Student: This site on a SixA phosphatase family protein from an unclassified Rhizobium mixes greasy leucines and alanines with positively charged arginines and lysines. How can a 65-residue minibinder satisfy both?

The target: MTEVPAETSNAAPARRSDKRLILLRHAKSAWPDGVEDRLRPLADRGRRAAPLMGATLAKRRLTPDLVLVSPARRTEDTWSLVRKLLPETTCSQTEDRIYEASAETLLAVVHETKASIKTLMIIGHNPGLEDLARRLLASREGEHAERLLKKYPTAGLAVFDFEGADWSAVQPGKGRLKAFVTPKSLAGKG

The starting binder: HSEEESEELEDIVMEIFAIVFIILIKILKKAGASEEERDKAYDALFELFGILMKMVEEDEDEDDE

A model of the two together, with the target as the first chain:
Amino acid sequence: MTEVPAETSNAAPARRSDKRLILLRHAKSAWPDGVEDRLRPLADRGRRAAPLMGATLAKRRLTPDLVLVSPARRTEDTWSLVRKLLPETTCSQTEDRIYEASAETLLAVVHETKASIKTLMIIGHNPGLEDLARRLLASREGEHAERLLKKYPTAGLAVFDFEGADWSAVQPGKGRLKAFVTPKSLAGKG
Amino acid sequence: HSEEESEELEDIVMEIFAIVFIILIKILKKAGASEEERDKAYDALFELFGILMKMVEEDEDEDDE
């Protein structure tokens, strides 16, 4: 008998997943004259969208065990608005390496996460965040994957599941994309 | 100016629902809501939000700016 016994799980989930990675791109930001990139504020539309992404996390029961936030104002402000919709006890940390990180740097941060963390959320920036999301896809088919491959917009929320006992399981081509939610998709526009 | 009215209504809907979701979280916690009560409340709010946004939203790409 060489097949993996799905019957070791008495729960009815379609697939077992030992690690869940949530990627959230900061909400829409502005660039007022004379403001450094790191200090760019959210635009009004971004401030309105961020709580809705928080409500999405809450509705879908996607409460992270740990949130790693880039030290940029726009990512910190996005988290500040999103966390209002999550349990007050949700753990978060500022992670300096996420600011303007490449996909490779982001993946290194993910791999360092303690194995006891089951759900990790990273709030970061393109192009690195989009690059990482694209690399992780196990399949390029399906509505979510096709939308993600087209564009990863501000406030875009991607949920990936990986099989594995620790975060080294997060590897290119191994992520099952469970959801890709954007402000536009919440309005039913896709 | 239909486009201007649609953008104004879109902003209002987004702002109102952001507040309503925050209030919902507080009420559900205070009331000790069951998972069923919670699911019903979220489903109803997101359904109404989607209906209103579809009615008022202009069809624009959300480009990074």
């Amino acid at each position: 008998m060489t097949e993996v016994p799905a019957e070791t799980s008495n729960a009815a989930p379609a697939r077992r997943s030992d690690k869940r990675l949530i990627l959230l791109r900061h909400a829409k930001s502005a660039w007022p004259d004379g403001v450094e990139d790191r200090l760019r504020p959210l635009a009004d539309r971004g401030r309105r969208a961020a709580p809705l992404m928080g409500a999405t996390l809450a509705k879908r029961r996607l409460t992270p065990d740990l949130v790693l936030v880039s030290p940029a104002r726009r990512t910190e402000d996005t988290w500040s608005l999103v966390r209002k919709l999550l349990p007050e006890t949700t753990c978060s940390q500022t992670e300096d390496r996420i600011y303007e990180a490449s996909a490779e740097t982001l993946l290194a941060v993910v791999h360092e996460t303690k194995a006891s963390i089951k759900t990790l959320m990273i709030i970061g920036h393109n192009p690195g965040l989009e690059d990482l999301a694209r690399r992780l896809l196990a399949s390029r088919e399906g509505e979510h994957a096709e939308r993600l491959l087209k564009k990863y917009p501000t406030a875009g929320l991607a949920v990936f599941d990986f099989e594995g006992a620790d975060w080294s399981a997060v590897q290119p081509g191994k992520g099952r994309l469970k959801a890709f939610v954007t402000p536009k998709s919440l309005a039913g526009k896709g | 100016h239909s486009e201007e009215e649609s953008e104004e209504l879109e902003d209002i809907v987004m702002e109102i629902f952001a507040i309503v979701f925050i209030i919902l979280i507080k009420i559900l916690k205070k009331a000790g809501a069951s998972e069923e009560e919670r699911d019903k409340a979220y489903d109803a709010l997101f359904e109404l939000f989607g209906i209103l946004m579809k009615m008022v939203e202009e069809d624009e790409d959300e480009d990074d700016e």

Tutor: Take each mutant against the incumbent, the best design so far. Structures and binding outcomes alike are computed, not measured. Mutations are in the binder, and the residues they contact are the target's.

Student: Phe21, in the first helix, packs against target Leu52 and Ala55; Glu62 grazes Lys151, Pro153 and Lys184. Briefly: F21H with E62Y, and binding?

Tutor: Predicted to impair it greatly, leaving no reliable pose. Polar histidine may suit that greasy patch poorly.

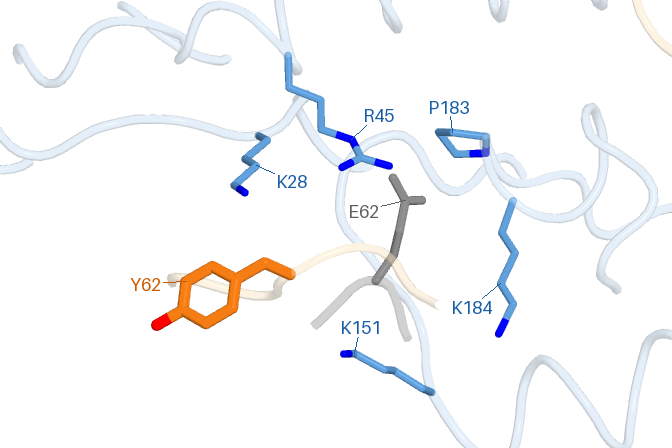
E62Y overlaid on the earlier pose near Lys151 and Lys184, with the old side chain gray, the new orange and target residues blue. Here and below, any dashes link polar atoms that lie close in one sampled model; a bond that most other predictions lack is treated as absent in the text.

Student: In the second helix, Arg38 hydrogen-bonds to target Ala58's backbone, Tyr42 rests on Lys59, and Gly50 skims Leu186 and Ala187. Tell me plainly whether R38E, Y42D and G50W help or harm.

Tutor: They harm predicted binding badly, and placement becomes uncertain. Lost packing or tryptophan's bulk could be responsible.

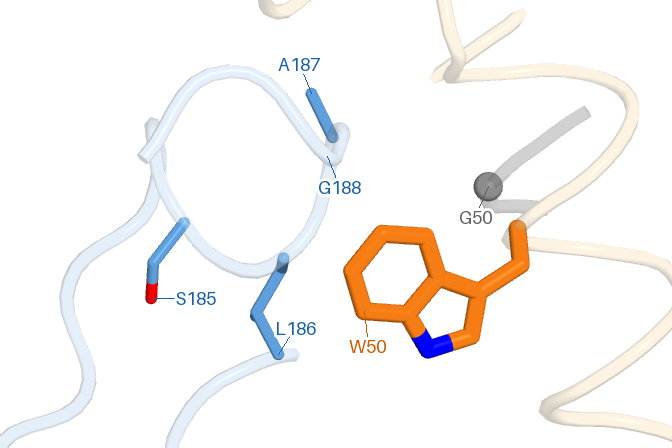
G50W overlaid on the earlier pose, with Leu186 and Ala187.

Student: Ala18 touches target Pro51, and Tyr42 touches Lys59. Say whether A18S with Y42F raises binding.

Tutor: It does in the prediction, and becomes the incumbent. Ser18 adds a hydrogen bond to target Arg48's backbone, and Phe42 also reaches Ala58. Either could explain the gain.

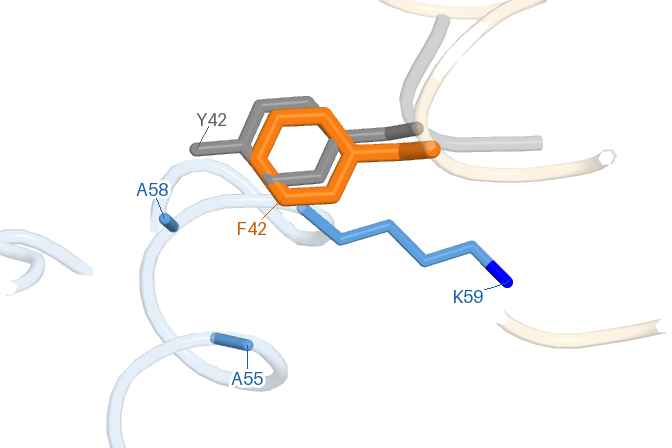
Y42F with Ala55, Ala58 and Lys59.

Student: Phe17 brushes target Leu52; Phe46 lies against Ala55, Lys59 and Leu186. What would you expect from F17I with F46L?

Tutor: Probably much weaker binding, with no dependable pose. Smaller side chains may not cover what the rings did.

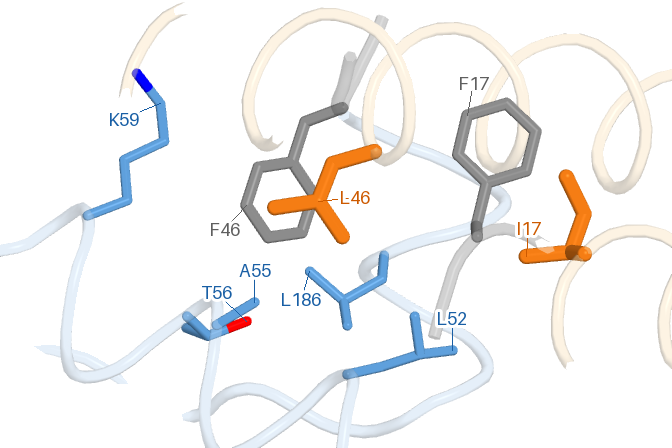
F46L and F17I with Leu52, Ala55, Lys59 and Leu186.

Student: Met14 spans target Arg48, Ala49 and Leu52; Ser18 meets Arg48 and Pro51. Do M14I and S18V weaken binding?

Tutor: Yes, sharply, as modelled. The pose shifts, Ile14 keeps only Arg48, and Val18 touches Pro51 and Leu85 without the hydrogen bond. Salt bridges from binder Asp11 and Glu15 are lost, perhaps because branched side chains displace the helix.

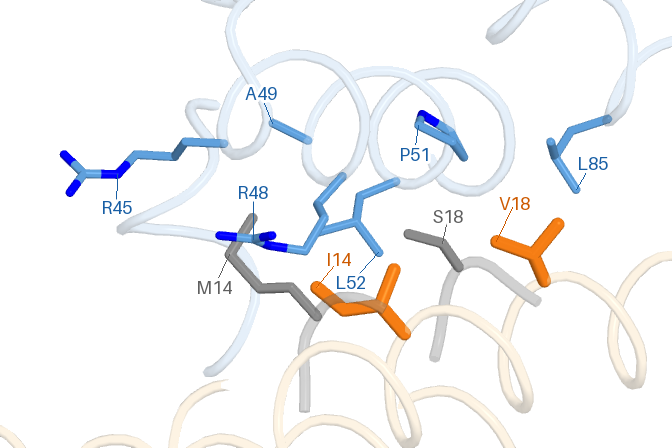
M14I and S18V with Arg48, Pro51, Leu52 and Leu85.

Student: Ile22 contacts target Lys84 and Leu85, Phe49 contacts Leu52 and Leu186, and Asp61 grazes Lys151. Briefly: I22L, F49S and D61G?

Tutor: They impair predicted binding greatly. Leu22 keeps its partners, but Ser49 hardly reaches Leu186, making the lost ring the likeliest cause.

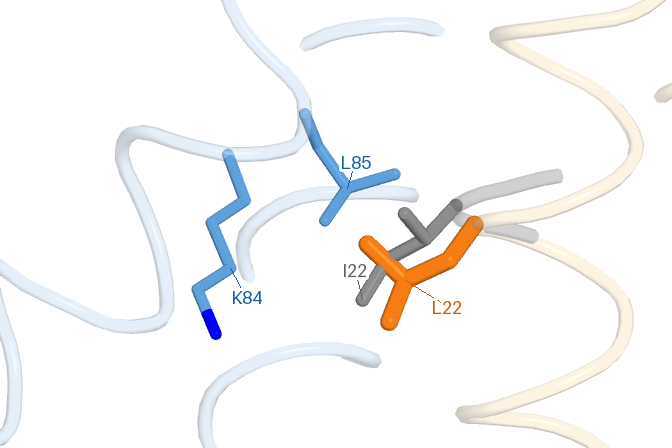
I22L with Lys84 and Leu85.

Student: Asp59 skims target Lys184 and Lys189; Asp64, in the tail, skims Arg25, Lys151 and Pro153. Do D59N and D64T help or harm?

Tutor: Neither, really, by prediction, so the incumbent stays. The pose shifts and neither replacement holds a steady contact, suggesting these acids contribute little.

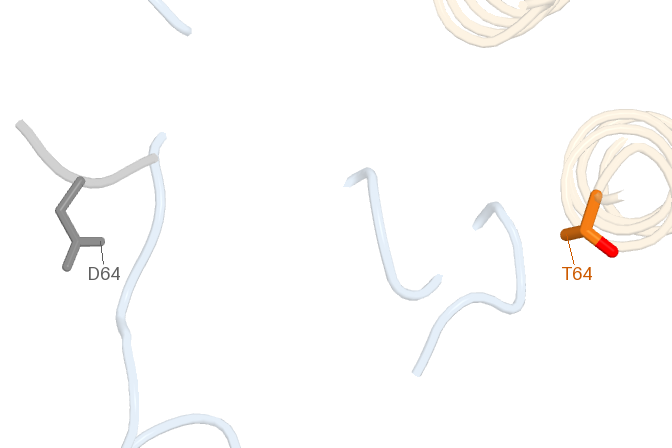
D64T, with the old binder overlaid on the new pose and no target residue close enough to draw.

Student: Asp11 forms salt bridges with target Arg45 and Arg48; Phe21 covers Leu52 and Ala55. Say whether D11N with F21V raises binding.

Tutor: It doesn't; it lowers predicted binding. Val21 adds Pro51 and Leu85, but neutral Asn11 trades the salt bridges for a hydrogen bond to Arg48, plausibly a poor exchange.

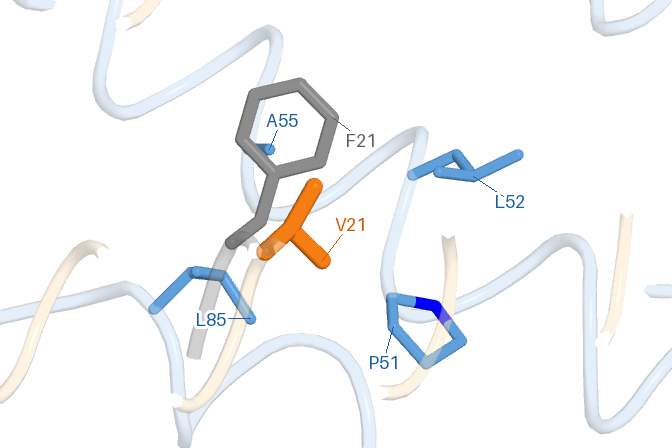
F21V with Pro51, Leu52, Ala55 and Leu85.

Student: Glu15 pairs with target Arg48, Ser18 bonds to that arginine's backbone, and Phe49 meets Leu52 and Leu186. What should E15L, S18T and F49I do?

Tutor: Probably weaken binding severely; no convincing pose emerges. Losing a charge, branching at 18 or removing a ring could each contribute.

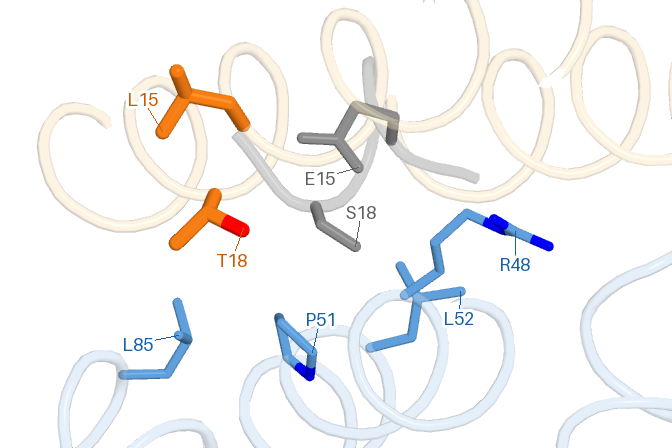
S18T and E15L with Arg48 and Pro51.

Student: Glu35 and Asp39 both form salt bridges with target Arg61. Do E35Q and D39W make a weaker binder?

Tutor: Yes, far weaker in the prediction. Both replacements only graze Arg61, and binder Arg38 loses its backbone hydrogen bond. Arg61 seems to need an acidic partner.

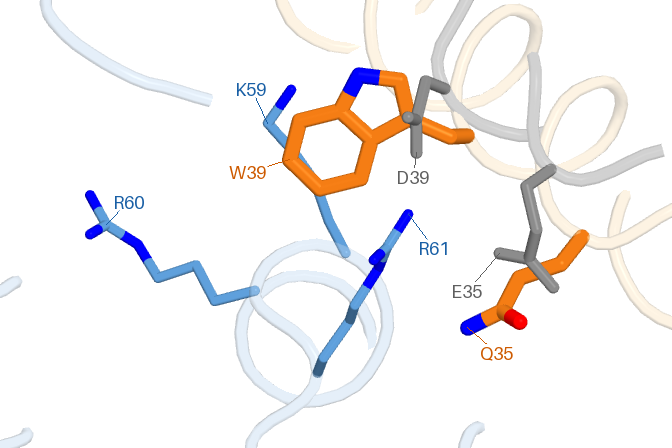
D39W and E35Q with Lys59 and Arg61.

Student: Phe17 just reaches target Leu52, while Ile22 sits against Lys84 and Leu85. Briefly: F17V with I22Y?

Tutor: Expected to impair binding heavily, with no settled pose. Tyrosine may crowd position 22, though the ring at 17 goes too.

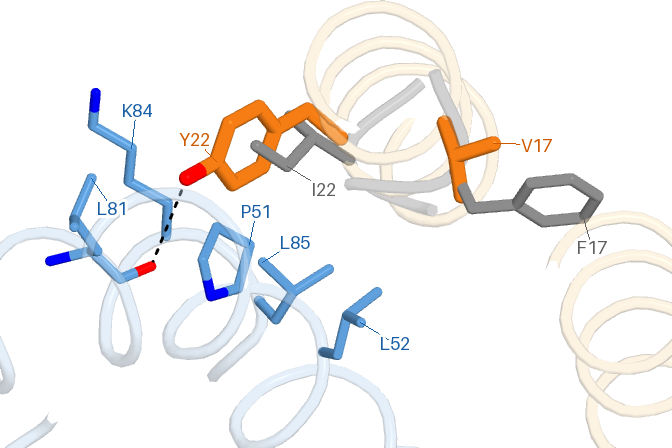
I22Y and F17V with Leu52, Lys84 and Leu85.

Student: Phe46 packs against target Ala55, Lys59 and Leu186; terminal Glu65 touches His26 and pairs with Arg40 and Arg74. Do F46I and E65Y help or harm?

Tutor: They harm predicted binding greatly, leaving the pose unresolved. Again Phe46's ring is a suspect, but so are the lost salt bridges.

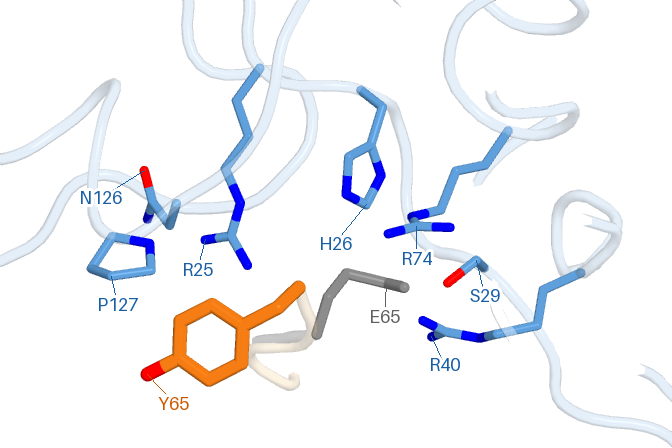
E65Y with His26, Arg40 and Arg74.

Student: Ile25 touches target Leu85, Gly50 skims Leu186 and Ala187, and Lys54 skims Ala187. Say whether I25Y, G50A and K54Q raise binding.

Tutor: They do, as computed, and all join the incumbent. Tyr25 spreads over Ala58, Leu85 and Leu86, hydrogen-bonding to Leu86's backbone. Gln54 bonds to Gly188's backbone, while Ala50 touches lightly and may steady the helix. The credit cannot be divided.

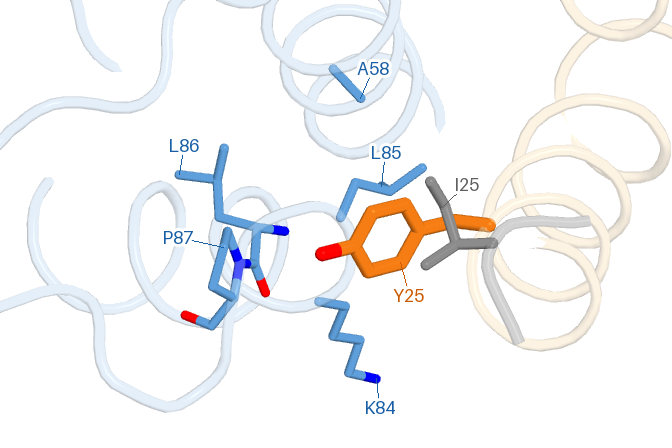
I25Y with Ala58, Leu85 and Leu86.

Student: Met14 lies along target Arg48, Ala49 and Leu52, and Ser18 against Arg48 and Pro51. What would you expect from M14Q with S18D?

Tutor: Probably far weaker binding, without a trustworthy pose. Burying an amide and a charge there may be costly, despite the nearby arginine.

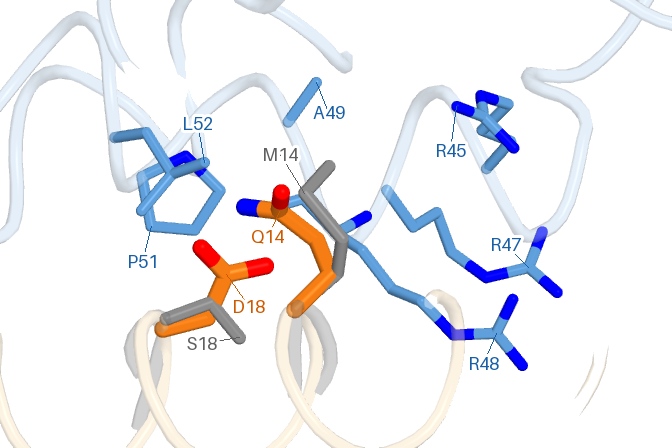
M14Q and S18D overlaid on the earlier pose, with Arg48, Ala49, Pro51 and Leu52.

Student: Phe46 still covers target Ala55, Lys59 and Leu186; Asp64 brushes Arg25 and Thr154. Do F46R and D64E weaken binding?

Tutor: Yes, drastically, by prediction, and no firm pose appears. D64E is conservative, so suspicion falls on replacing a nonpolar ring with positive charge beside Lys59.

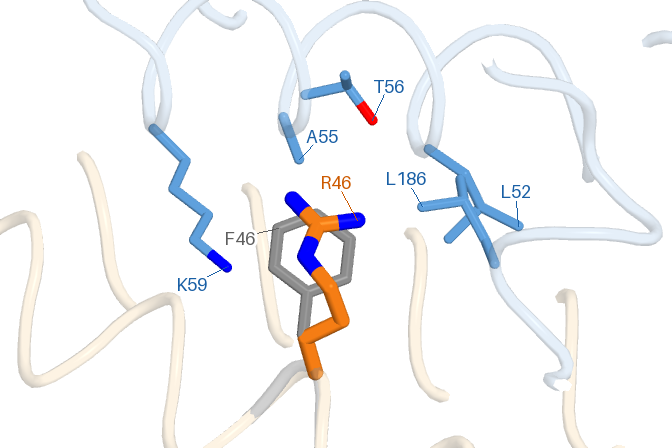
F46R overlaid on the earlier pose, with Ala55, Lys59 and Leu186.

Student: Asp39 pairs with target Arg61; Phe49 contacts Leu52, Leu186 and Ala187. Briefly: D39E with F49Y?

Tutor: Predicted to improve binding, so both enter the incumbent. Each keeps its partners, leaving the gain unexplained locally. Elsewhere, binder Phe42 reaches Leu85, Glu57 reaches Lys189, and Met14 trades Leu52 for Arg45.

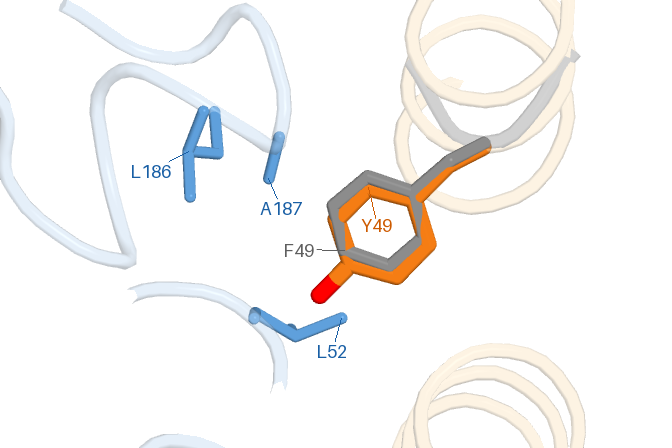
F49Y with Leu52, Leu186 and Ala187.

Student: Glu35 rests on target Arg61, and Glu65 now has no steady partner. Do E35D and E65D help or harm?

Tutor: Neither, really, as modelled; the incumbent stands. Asp35 still touches Arg61, and Asp65 gains Arg25, His26 and Arg74. Such tail contacts may be too fleeting to matter.

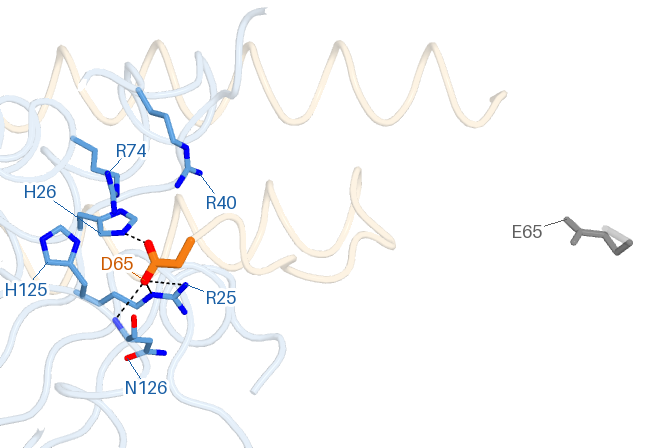
E65D with Arg25, His26 and Arg74, the old binder overlaid on the new pose.

Student: Glu10 forms salt bridges with target Arg45 and Lys189; Lys29 grazes Glu88. Say whether E10K with K29R raises binding.

Tutor: It doesn't; predicted binding is flat, and neither is kept. Arg29 brushes Pro87. Lys10 puts like charge near Arg45, but binder Glu7 pairs with that arginine, perhaps compensating.

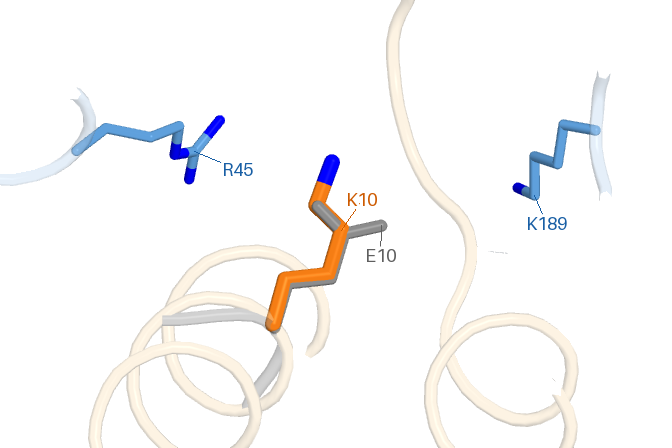
E10K with Arg45 and Lys189.

Student: Which design is best overall?

Tutor: The one carrying A18S, I25Y, D39E, Y42F, F49Y, G50A and K54Q. Its predicted binding is far better than the start's, with a confidently modelled interface.

Its sequence: HSEEESEELEDIVMEIFSIVFIILYKILKKAGASEEEREKAFDALFELYAILMQMVEEDEDEDDE

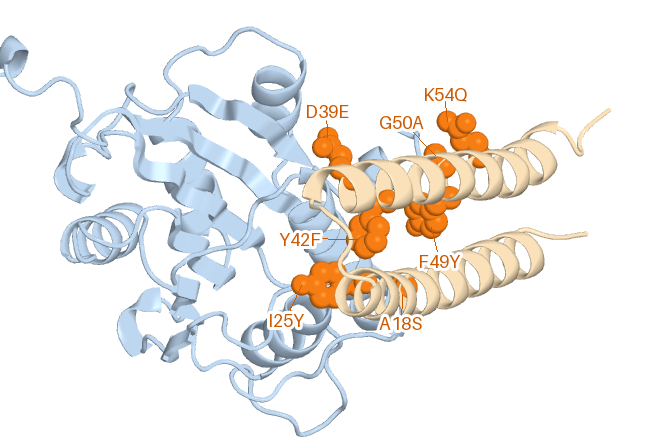
The final complex, target pale blue and binder pale orange, with side chains changed from the start as orange spheres.

Student: So what does this target want?

Tutor: The predictions favor a nonpolar center flanked by acids, though mutations always came in groups, so individual preferences are inferences. Binder rings at 21, 25, 42, 46 and 49 cover target Leu52, Ala55, Ala58, Leu85 and Leu186, supported by Met14 and Ile22. Small Ser18 and polar Gln54 hydrogen-bond to the target's backbone, and alanine suits 50. Acids at 11 and 15 face target Arg45 and Arg48, while those at 39, 43 and 57 meet Arg61, Lys59 and Lys189.

The predictions disfavor removing the rings at 17, 21, 46 or 49, branching or charge at 18, bulk at 22 or 50, and neutralizing the partners of Arg48 or Arg61. Position 10 and the binder's tail look more forgiving.